# Mutations in a minibinder against a DUF1934 protein

The target was a DUF1934 domain-containing protein from Pseudobutyrivibrio.

Target sequence: MAGTSCKISLCSRQRMGGDQEISEESYLGSFIERGDKKYLSYKRTTEDGVVDCLISFNRREFTLTQKGSLSSKIELRPGEKTVNKYSTSVGNLSIEIFTRRYELIEQKDDIRIGIEYDIITGVDSIQTTMDIKVKIKGEA

Starting binder sequence: SIKKAKELVQFQRELVNGGESPQTIAIVMLDHLNSPQEFREFIAAAEADPFSPEQLKIVEETLALMRKYVREDPIIFNKRKRN

Computed backbone of the complex, before any changes:
């Protein structure tokens, strides 16, 4: 099914130790549906170039794929630890993530995604809360 | 399977006609492919499809990106397995 224009707002809060960082990002993108999966496609402009981003989600899981100056894939499933693996010139690199909460609220032209997860670094963890708001434009 | 590959080529056509970028299409197609065999079947089906000249420009770029992403990530099809 062809994509529909949308506005994507991402607000994240990260905590490690006593430190907290808040980021807010907004993008224009495409909303795509097929079967039991939905997709949000957008581009990030960084100092190193454009990164193509795809969020894939359904009621049970959420995935963020980034391709550009680097490649990453983050899979989040509630109550589970997931592993994101990267192939580098010196070997494989793994990042473990435990997803504590995943909420999906879908309305006609609005989608809200709330996710709480921990990036496990061995010594400490990075506690992340992410709130995603999507406004879908119903243009013909 | 060959049936899955042909169904994915139709999905690719829909995304091309909808104006999605080759980068988006490449990532979406790869999300639906679970093995190197499925990847090869999709590529063969896409190359055999009678896309119009206008569509073919985007399709060729999409396929090139998919090959690039598979080459750059040798474990791309190991979604649920451990190395």
């Amino acid at each position: 099914m062809a994509g529909t224009s949308c506005k994507i707002s991402l607000c994240s809060r990260q905590r490690m130790g006593g430190d907290q960082e808040i980021s807010e990002e907004s993008y224009l993108g495409s909303f795509i549906e097929r079967g039991d999966k939905k997709y949000l496609s957008y581009k990030r402009t960084t100092e190193d170039g454009v990164v193509d981003c795809l969020i894939s989600f359904n009621r049970r899981e959420f995935t963020l794929t980034q391709k550009g100056s680097l490649s990453s894939k983050i899979e989040l499933r509630p109550g589970e630890k997931t592993v994101n693996k990267y192939s580098t010139s010196v070997g494989n690199l793994s990042i473990e993530i435990f997803t504590r909460r995943y909420e999906l609220i879908e309305q006609k032209d609005d989608i809200r995604i709330g996710i709480e997860y921990d990036i496990i670094t061995g010594v400490d963890s990075i506690q992340t809360t992410m709130d995603i708001k999507v406004k879908i434009k119903g243009e013909a | 399977s060959i049936k899955k590959a042909k169904e994915l080529v139709q999905f690719q056509r829909e995304l091309v006609n909808g104006g999605e970028s080759p980068q988006t299409i490449a990532i979406v197609m790869l999300d639906h492919l679970n093995s190197p065999q499925e990847f090869r079947e999709f590529i063969a089906a896409a190359e055999a499809d009678p896309f119009s000249p206008e569509q073919l420009k985007i399709v060729e770029e999409t396929l090139a990106l998919m090959r690039k992403y598979v080459r750059e990530d040798p474990i791309i099809f190991n979604k649920r397995k451990r190395n």

Every structure and change in binding described here was computed, and none was measured.

Step 1. The starting design, as the current lead, received Gln23Asp and Tyr69Leu. Gln23, in the binder's second helix, rested against target Asp52, and Tyr69, in its fourth, against target Lys67. The calculation disfavored the pair. Asp23 formed a salt bridge with target Lys43 but sat beside the negative Asp52, while Leu69 hardly reached Lys67. Repulsion, lost packing or both may have been responsible.

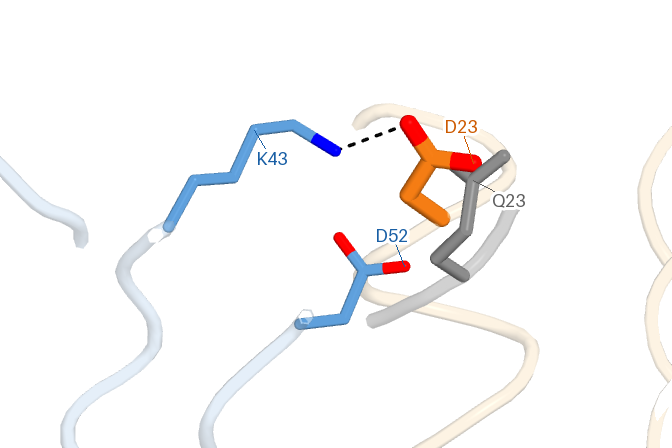
Gln23Asp beside target Lys43 and Asp52, with the old side chain gray, the new one orange and target residues blue. The close-ups each come from a single predicted structure, whose polar contacts are dashed; a bond that most other predictions lack is treated as absent in the text.

Step 2. Val28Ser changed a second-helix residue that nestled against target Tyr39 and Leu54. The variant was a far poorer predicted binder and could not be placed reliably on the target. A small, polar serine probably could not cover that hydrophobic patch as valine had.

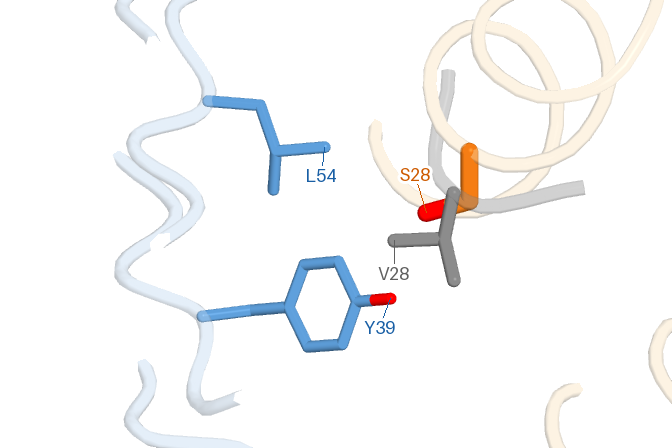
Val28Ser with target Tyr39 and Leu54.

Step 3. Glu20Gln came with Ile27Leu. The binder's loop residue Glu20 hydrogen-bonded to target Ser30 and touched Ile32, while Ile27, in the second helix, met target Leu54, Thr65 and Lys67. The calculation strongly favored this variant, and it became the current lead. Gln20 stayed against target Ile32 and hydrogen-bonded to the backbone of Ala2, and Leu27 lay against target Asp52, Leu54 and Lys67. Elsewhere, binder Asp31 gained a hydrogen bond to target Ser56, and binder Asp73 a salt bridge to target Lys67. The amide's ability to donate a hydrogen bond or leucine's different branching may have helped, but their effects were not separated.

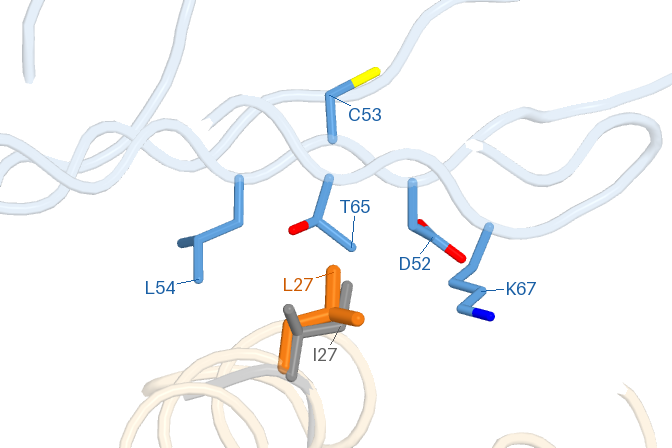
Ile27Leu among target Asp52, Leu54, Thr65 and Lys67.

Step 4. Next were Asp31Ala and Ile75Met. Asp31, in the second helix, had a salt bridge to target Lys37 and hydrogen bonds to Tyr39 and Ser56; the binder's loop residue Ile75 met target Lys85 through packing and a backbone hydrogen bond. The result was a poorer predicted binder. Both new residues only grazed the target. Losing the aspartate's polar network was a plausible cause, though the methionine may have contributed.

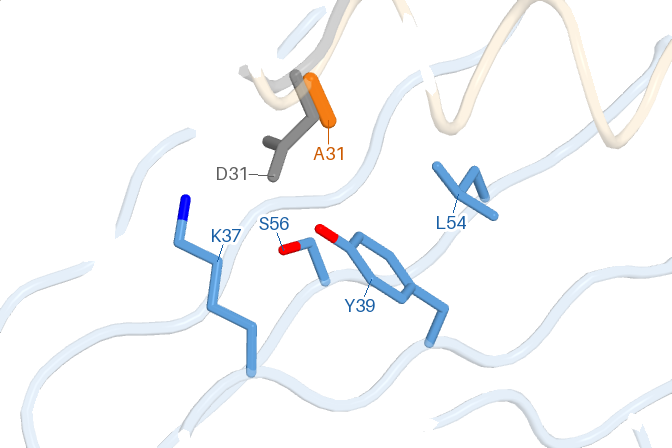
Asp31Ala with target Lys37, Tyr39, Leu54 and Ser56.

Step 5. Ile75Asp and Arg80Asn altered the binder's C-terminal loop, where Ile75 lay against target Lys85, and Arg80 touched target Thr82 and bonded to the Lys81 backbone, close to the positive Arg77. The pair was favored by the calculation and carried forward. Asp75 made a salt bridge with target Lys85, while Asn80 hydrogen-bonded to target Glu75, Arg77 and the Val83 backbone. A less positive loop probably suited this basic surface, although neither mutation could be credited alone.

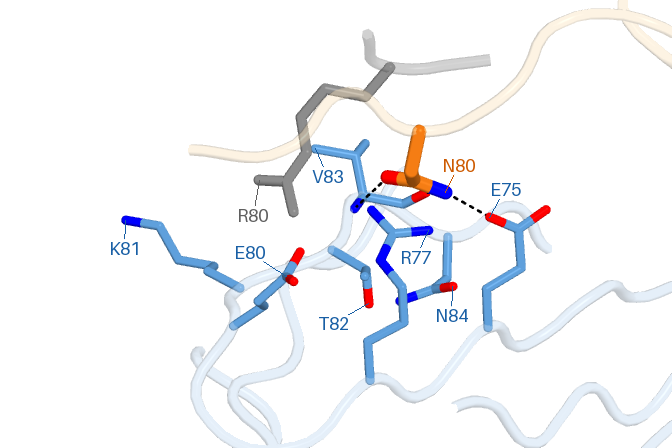
Arg80Asn near target Glu75, Arg77, Thr82 and Val83.

Step 6. Leu27Met replaced a leucine that now touched target Asp52 and Leu54. Predicted binding was about the same, so leucine stayed. Methionine also reached target Thr65 and Lys67, but either hydrophobic side chain seemed to fill the site adequately.

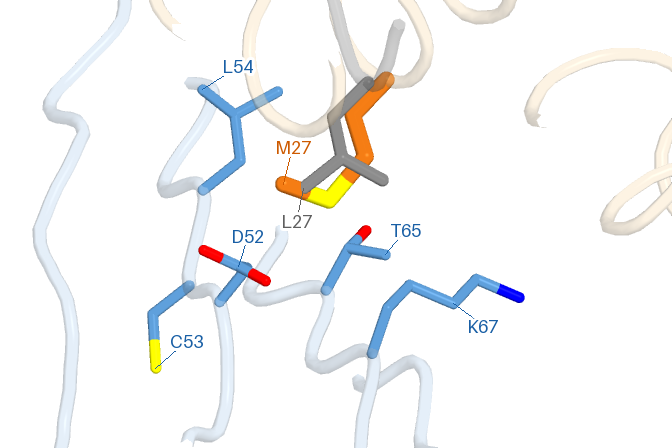
Leu27Met with target Asp52, Leu54, Thr65 and Lys67.

Step 7. Val28Met and Asp31Phe changed both the valine over target Tyr39 and Leu54 and the aspartate bonded to target Lys37 and Tyr39. This combination was strongly disfavored by the calculation. Met28 kept valine's partners, and Phe31 lay against target Lys37, Tyr39, Ser56 and Thr63, but the aspartate's polar bonds were gone and the binder shifted. The added bulk may have displaced the helix just as it lost a polar anchor.

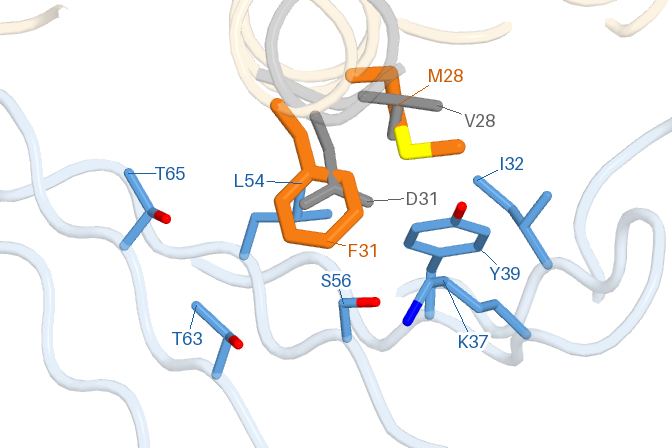
Asp31Phe and Val28Met among target Lys37, Tyr39, Leu54, Ser56 and Thr63.

Step 8. Gln20His was paired with Val28Asn. Gln20 hydrogen-bonded to target Ser30 and the Ala2 backbone, and Val28 still covered target Tyr39 and Leu54. A much poorer predicted binder resulted, with no dependable placement on the target. Given the serine result, a polar residue at position 28 was the likelier cause, though histidine could not be cleared.

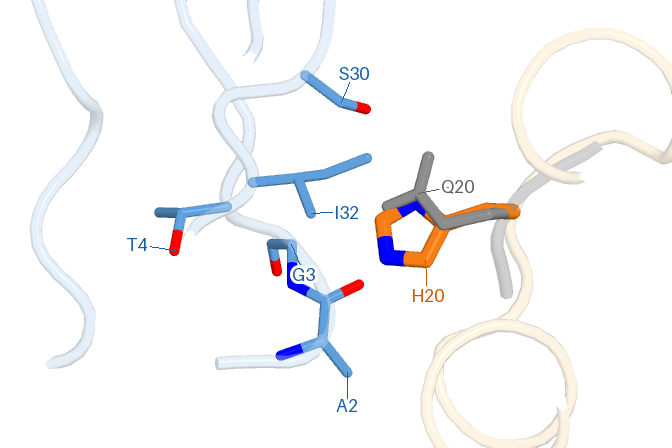
Gln20His laid onto the earlier design's pose, near target Ala2, Ser30 and Ile32.

Step 9. Glu7Leu and Asp73Leu replaced two acidic binder residues. Glu7, in the first helix, brushed target Arg34, and the loop residue Asp73 only skimmed target Lys67 and Lys85 in this model. The calculation disfavored the variant. Leu7 remained marginal, while Leu73 settled against target Ser72 and Lys85. The contacts did not readily explain the decline, though removing negative charge near basic residues may have mattered.

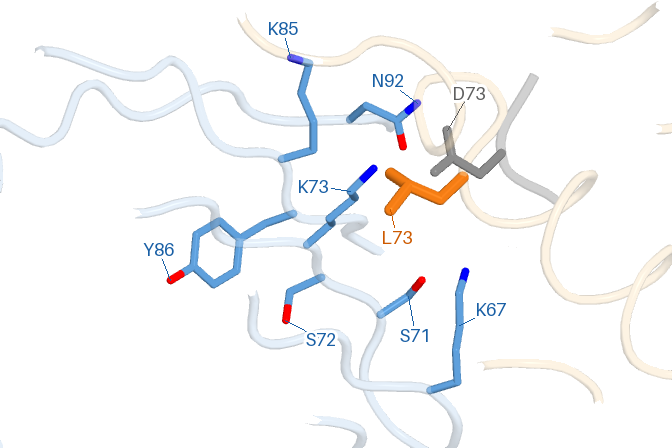
Asp73Leu near target Lys67, Ser72 and Lys85.

Step 10. Val28Gln, on its own, changed the residue facing target Tyr39 and Leu54. It was heavily disfavored by the calculation, which found no convincing bound arrangement. As with serine and asparagine, a polar group seemed ill suited to burial against this patch.

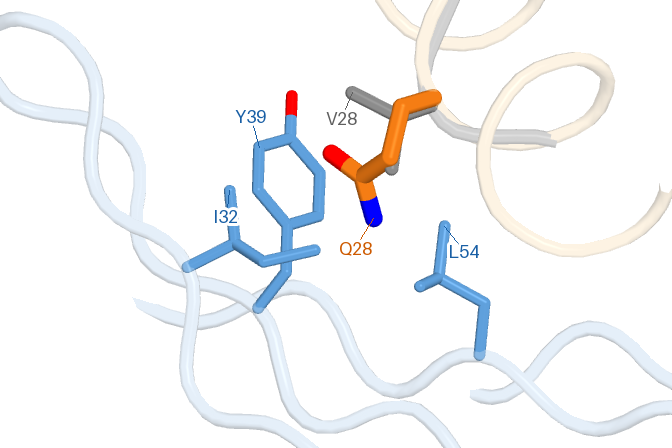
Val28Gln laid onto the earlier design's pose, with target Ile32, Tyr39 and Leu54.

Step 11. Arg82Lys altered a loop residue near the binder's end that made only glancing contact with target Arg77 and Glu80. The calculation was essentially indifferent, and arginine was retained. Lysine sat near the positive target Arg60; keeping the same charge at a loosely held position probably changed little.

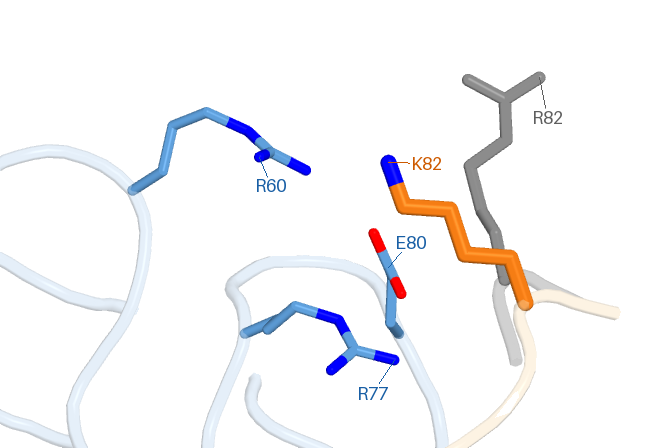
Arg82Lys with target Arg60, Arg77 and Glu80.

Step 12. Gln23Arg replaced the glutamine resting on target Asp52. The variant was a poorer predicted binder, even though arginine formed a salt bridge with Asp52. Binder His32 lost its contact with target Lys37, while binder Asp31 regained a bond to target Ser56 that had lapsed in step 5. These contacts gave no clear explanation.

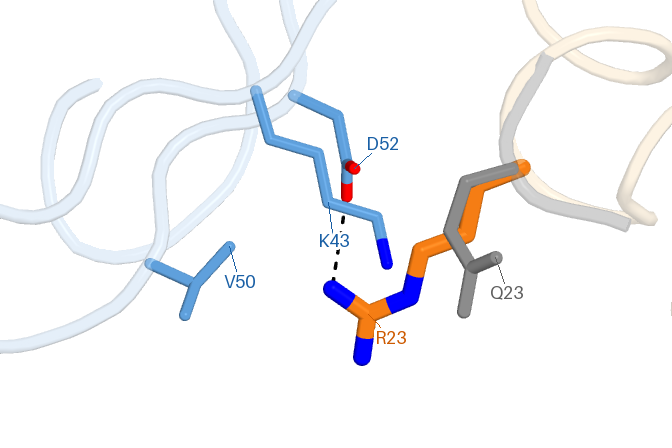
Gln23Arg beside target Lys43, Val50 and Asp52.

Step 13. His32Glu changed a second-helix residue that leaned on target Lys37 and hydrogen-bonded to Tyr39. This gave a better predicted binder, which became the current lead. Glu32 kept the bond to target Tyr39, packed against it and added a salt bridge to target Arg34. A second acid beside binder Asp31 probably complemented this positive part of the target.

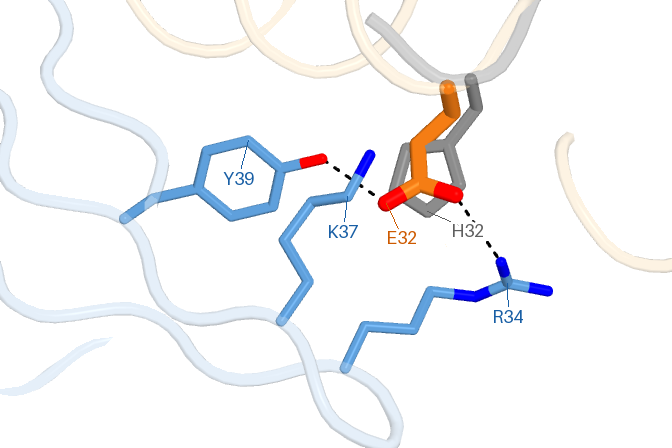
His32Glu with target Arg34, Lys37 and Tyr39.

Step 14. Asp49Glu, in a binder loop, and Gln55Glu, in the fourth helix, changed residues with no lasting contact with the target. Predicted binding hardly moved, and neither was kept. Both glutamates also stayed clear of the target, which probably explained the result.

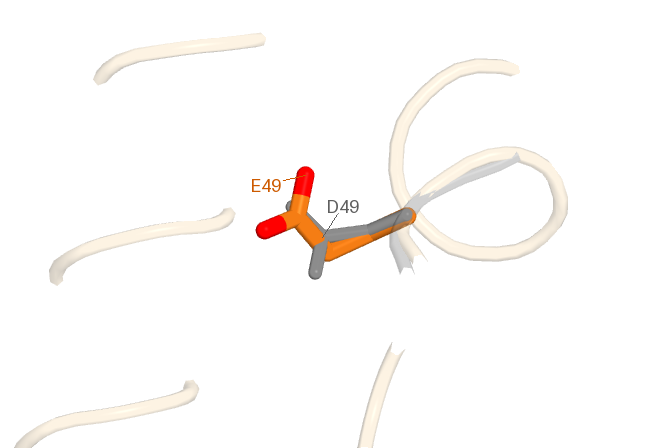
Asp49Glu, with no target residue close enough to be drawn.

Step 15. Gly18Met came with Leu27Ser. Gly18, in the first helix, scarcely met target Ala2, whereas Leu27 lay against target Asp52, Leu54 and Lys67. The calculation disfavored the pair by a wide margin. The binder shifted, with Met18 against target Ala2, Ser30, Ile32 and Ser41, and Ser27 hydrogen-bonded to target Lys73. Binder Leu15 left target Ala2 and Ile32 for Leu54. Methionine may have crowded its neighbors, serine may have removed needed hydrophobic contact, or both.

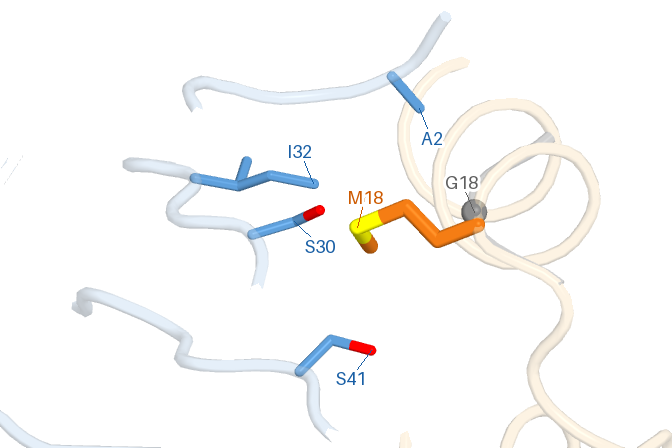
Gly18Met with target Ala2, Ser30, Ile32 and Ser41, the old binder laid onto the new pose.

Step 16. Leu27Met was tried again, now with binder Glu32 present and the leucine touching target Asp52, Leu54 and Lys67. The calculation had no real preference, and the current lead stood. Methionine added contacts with target Cys53 and Thr65, while binder Asp73 lost its salt bridge to target Lys67. The longer reach again seemed to offer no net benefit.

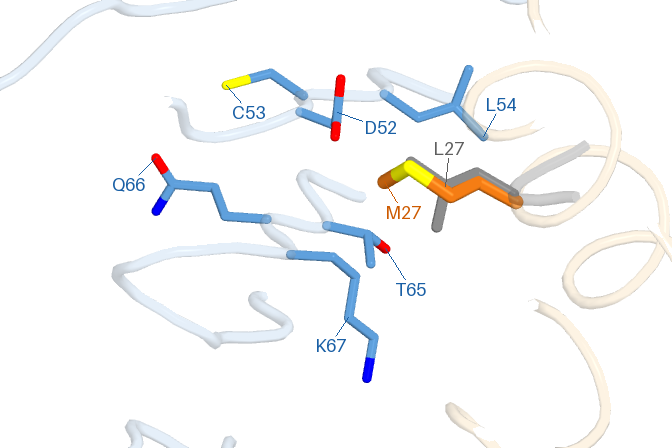
Leu27Met among target Asp52, Cys53, Leu54, Thr65 and Lys67.

Step 17. Arg82Lys also returned, with the arginine now forming a salt bridge to target Glu61 near the positive Arg60 and Arg77. The variant was a comparable predicted binder and was not adopted. Lysine preserved the bridge, suggesting that either basic residue could serve.

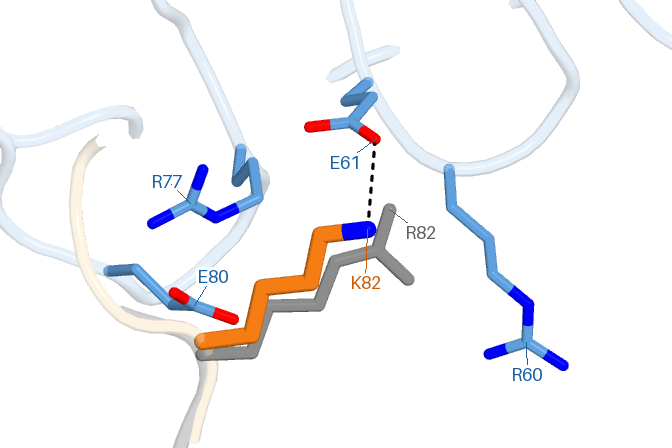
Arg82Lys near target Arg60, Glu61, Arg77 and Glu80.

Step 18. Gln20Leu was combined with Phe42Leu. Gln20 bonded to target Ala2 and Ser30 and touched Ile32, while Phe42, in the binder's third helix, had no consistent target partner. Predicted binding stayed roughly level, leaving the current lead in place. Leu20 lay against target Gly3 and Ile32, Leu42 remained outside the interface, and binder Glu32 gained a salt bridge to target Lys37. The new contacts may have offset the lost hydrogen bonds.

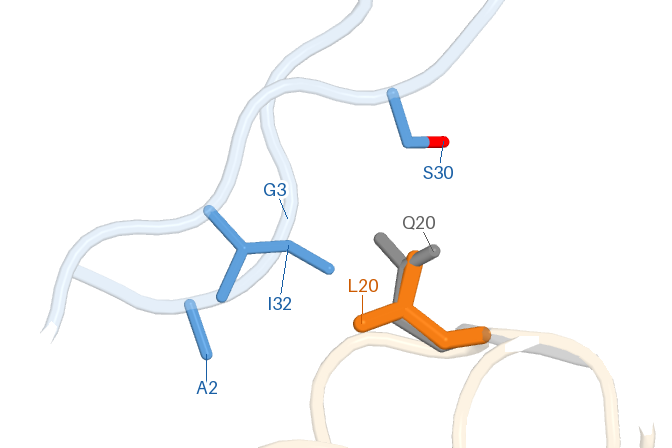
Gln20Leu with target Ala2, Gly3, Ser30 and Ile32.

The best design overall came from step 13. It carried Glu20Gln, Ile27Leu, His32Glu, Ile75Asp and Arg80Asn, and was a far better predicted binder than the start, with a confidently modelled interface.

Final binder sequence: SIKKAKELVQFQRELVNGGQSPQTIALVMLDELNSPQEFREFIAAAEADPFSPEQLKIVEETLALMRKYVREDPDIFNKNKRN

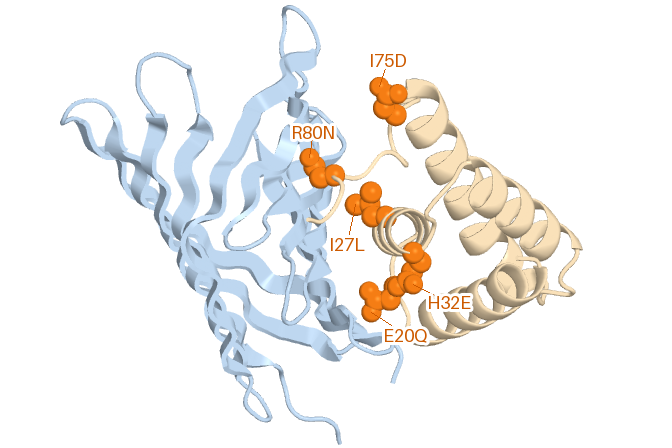
The whole final complex, with the target pale blue, the binder pale orange and the side chains that differ from the start as orange spheres.

The predictions favored a hydrophobic center on the binder's second helix: valine at 28 against target Tyr39 and Leu54, and leucine or methionine at 27. Beside it they favored acids at 31 and 32, pairing with target Lys37 and Arg34 and hydrogen-bonding to Tyr39. Binder Gln20 lay against target Ile32, and leucine appeared tolerable in its place. Binder Phe11 and Leu15 also covered target Ile32, and binder Thr24 bonded to target Ser41, though these were never varied. Toward the binder's C-terminus, the favored design had Tyr69 on target Lys67, aspartates at 73 and 75 facing target lysines, a hydrogen-bonding asparagine at 80 and a basic residue at 82. Several of these preferences rested on paired mutations.

Above all, the predictions argued against polar residues at binder position 28. They also disfavored arginine at 23 and, within pairs, aspartate at 23, serine at 27, bulk at 18 and loss of the acids at 31 or 73. An extra contact or salt bridge did not by itself make a better predicted binder; the favored pattern kept the hydrophobic center covered and set acidic side chains against the target's surrounding positive charges.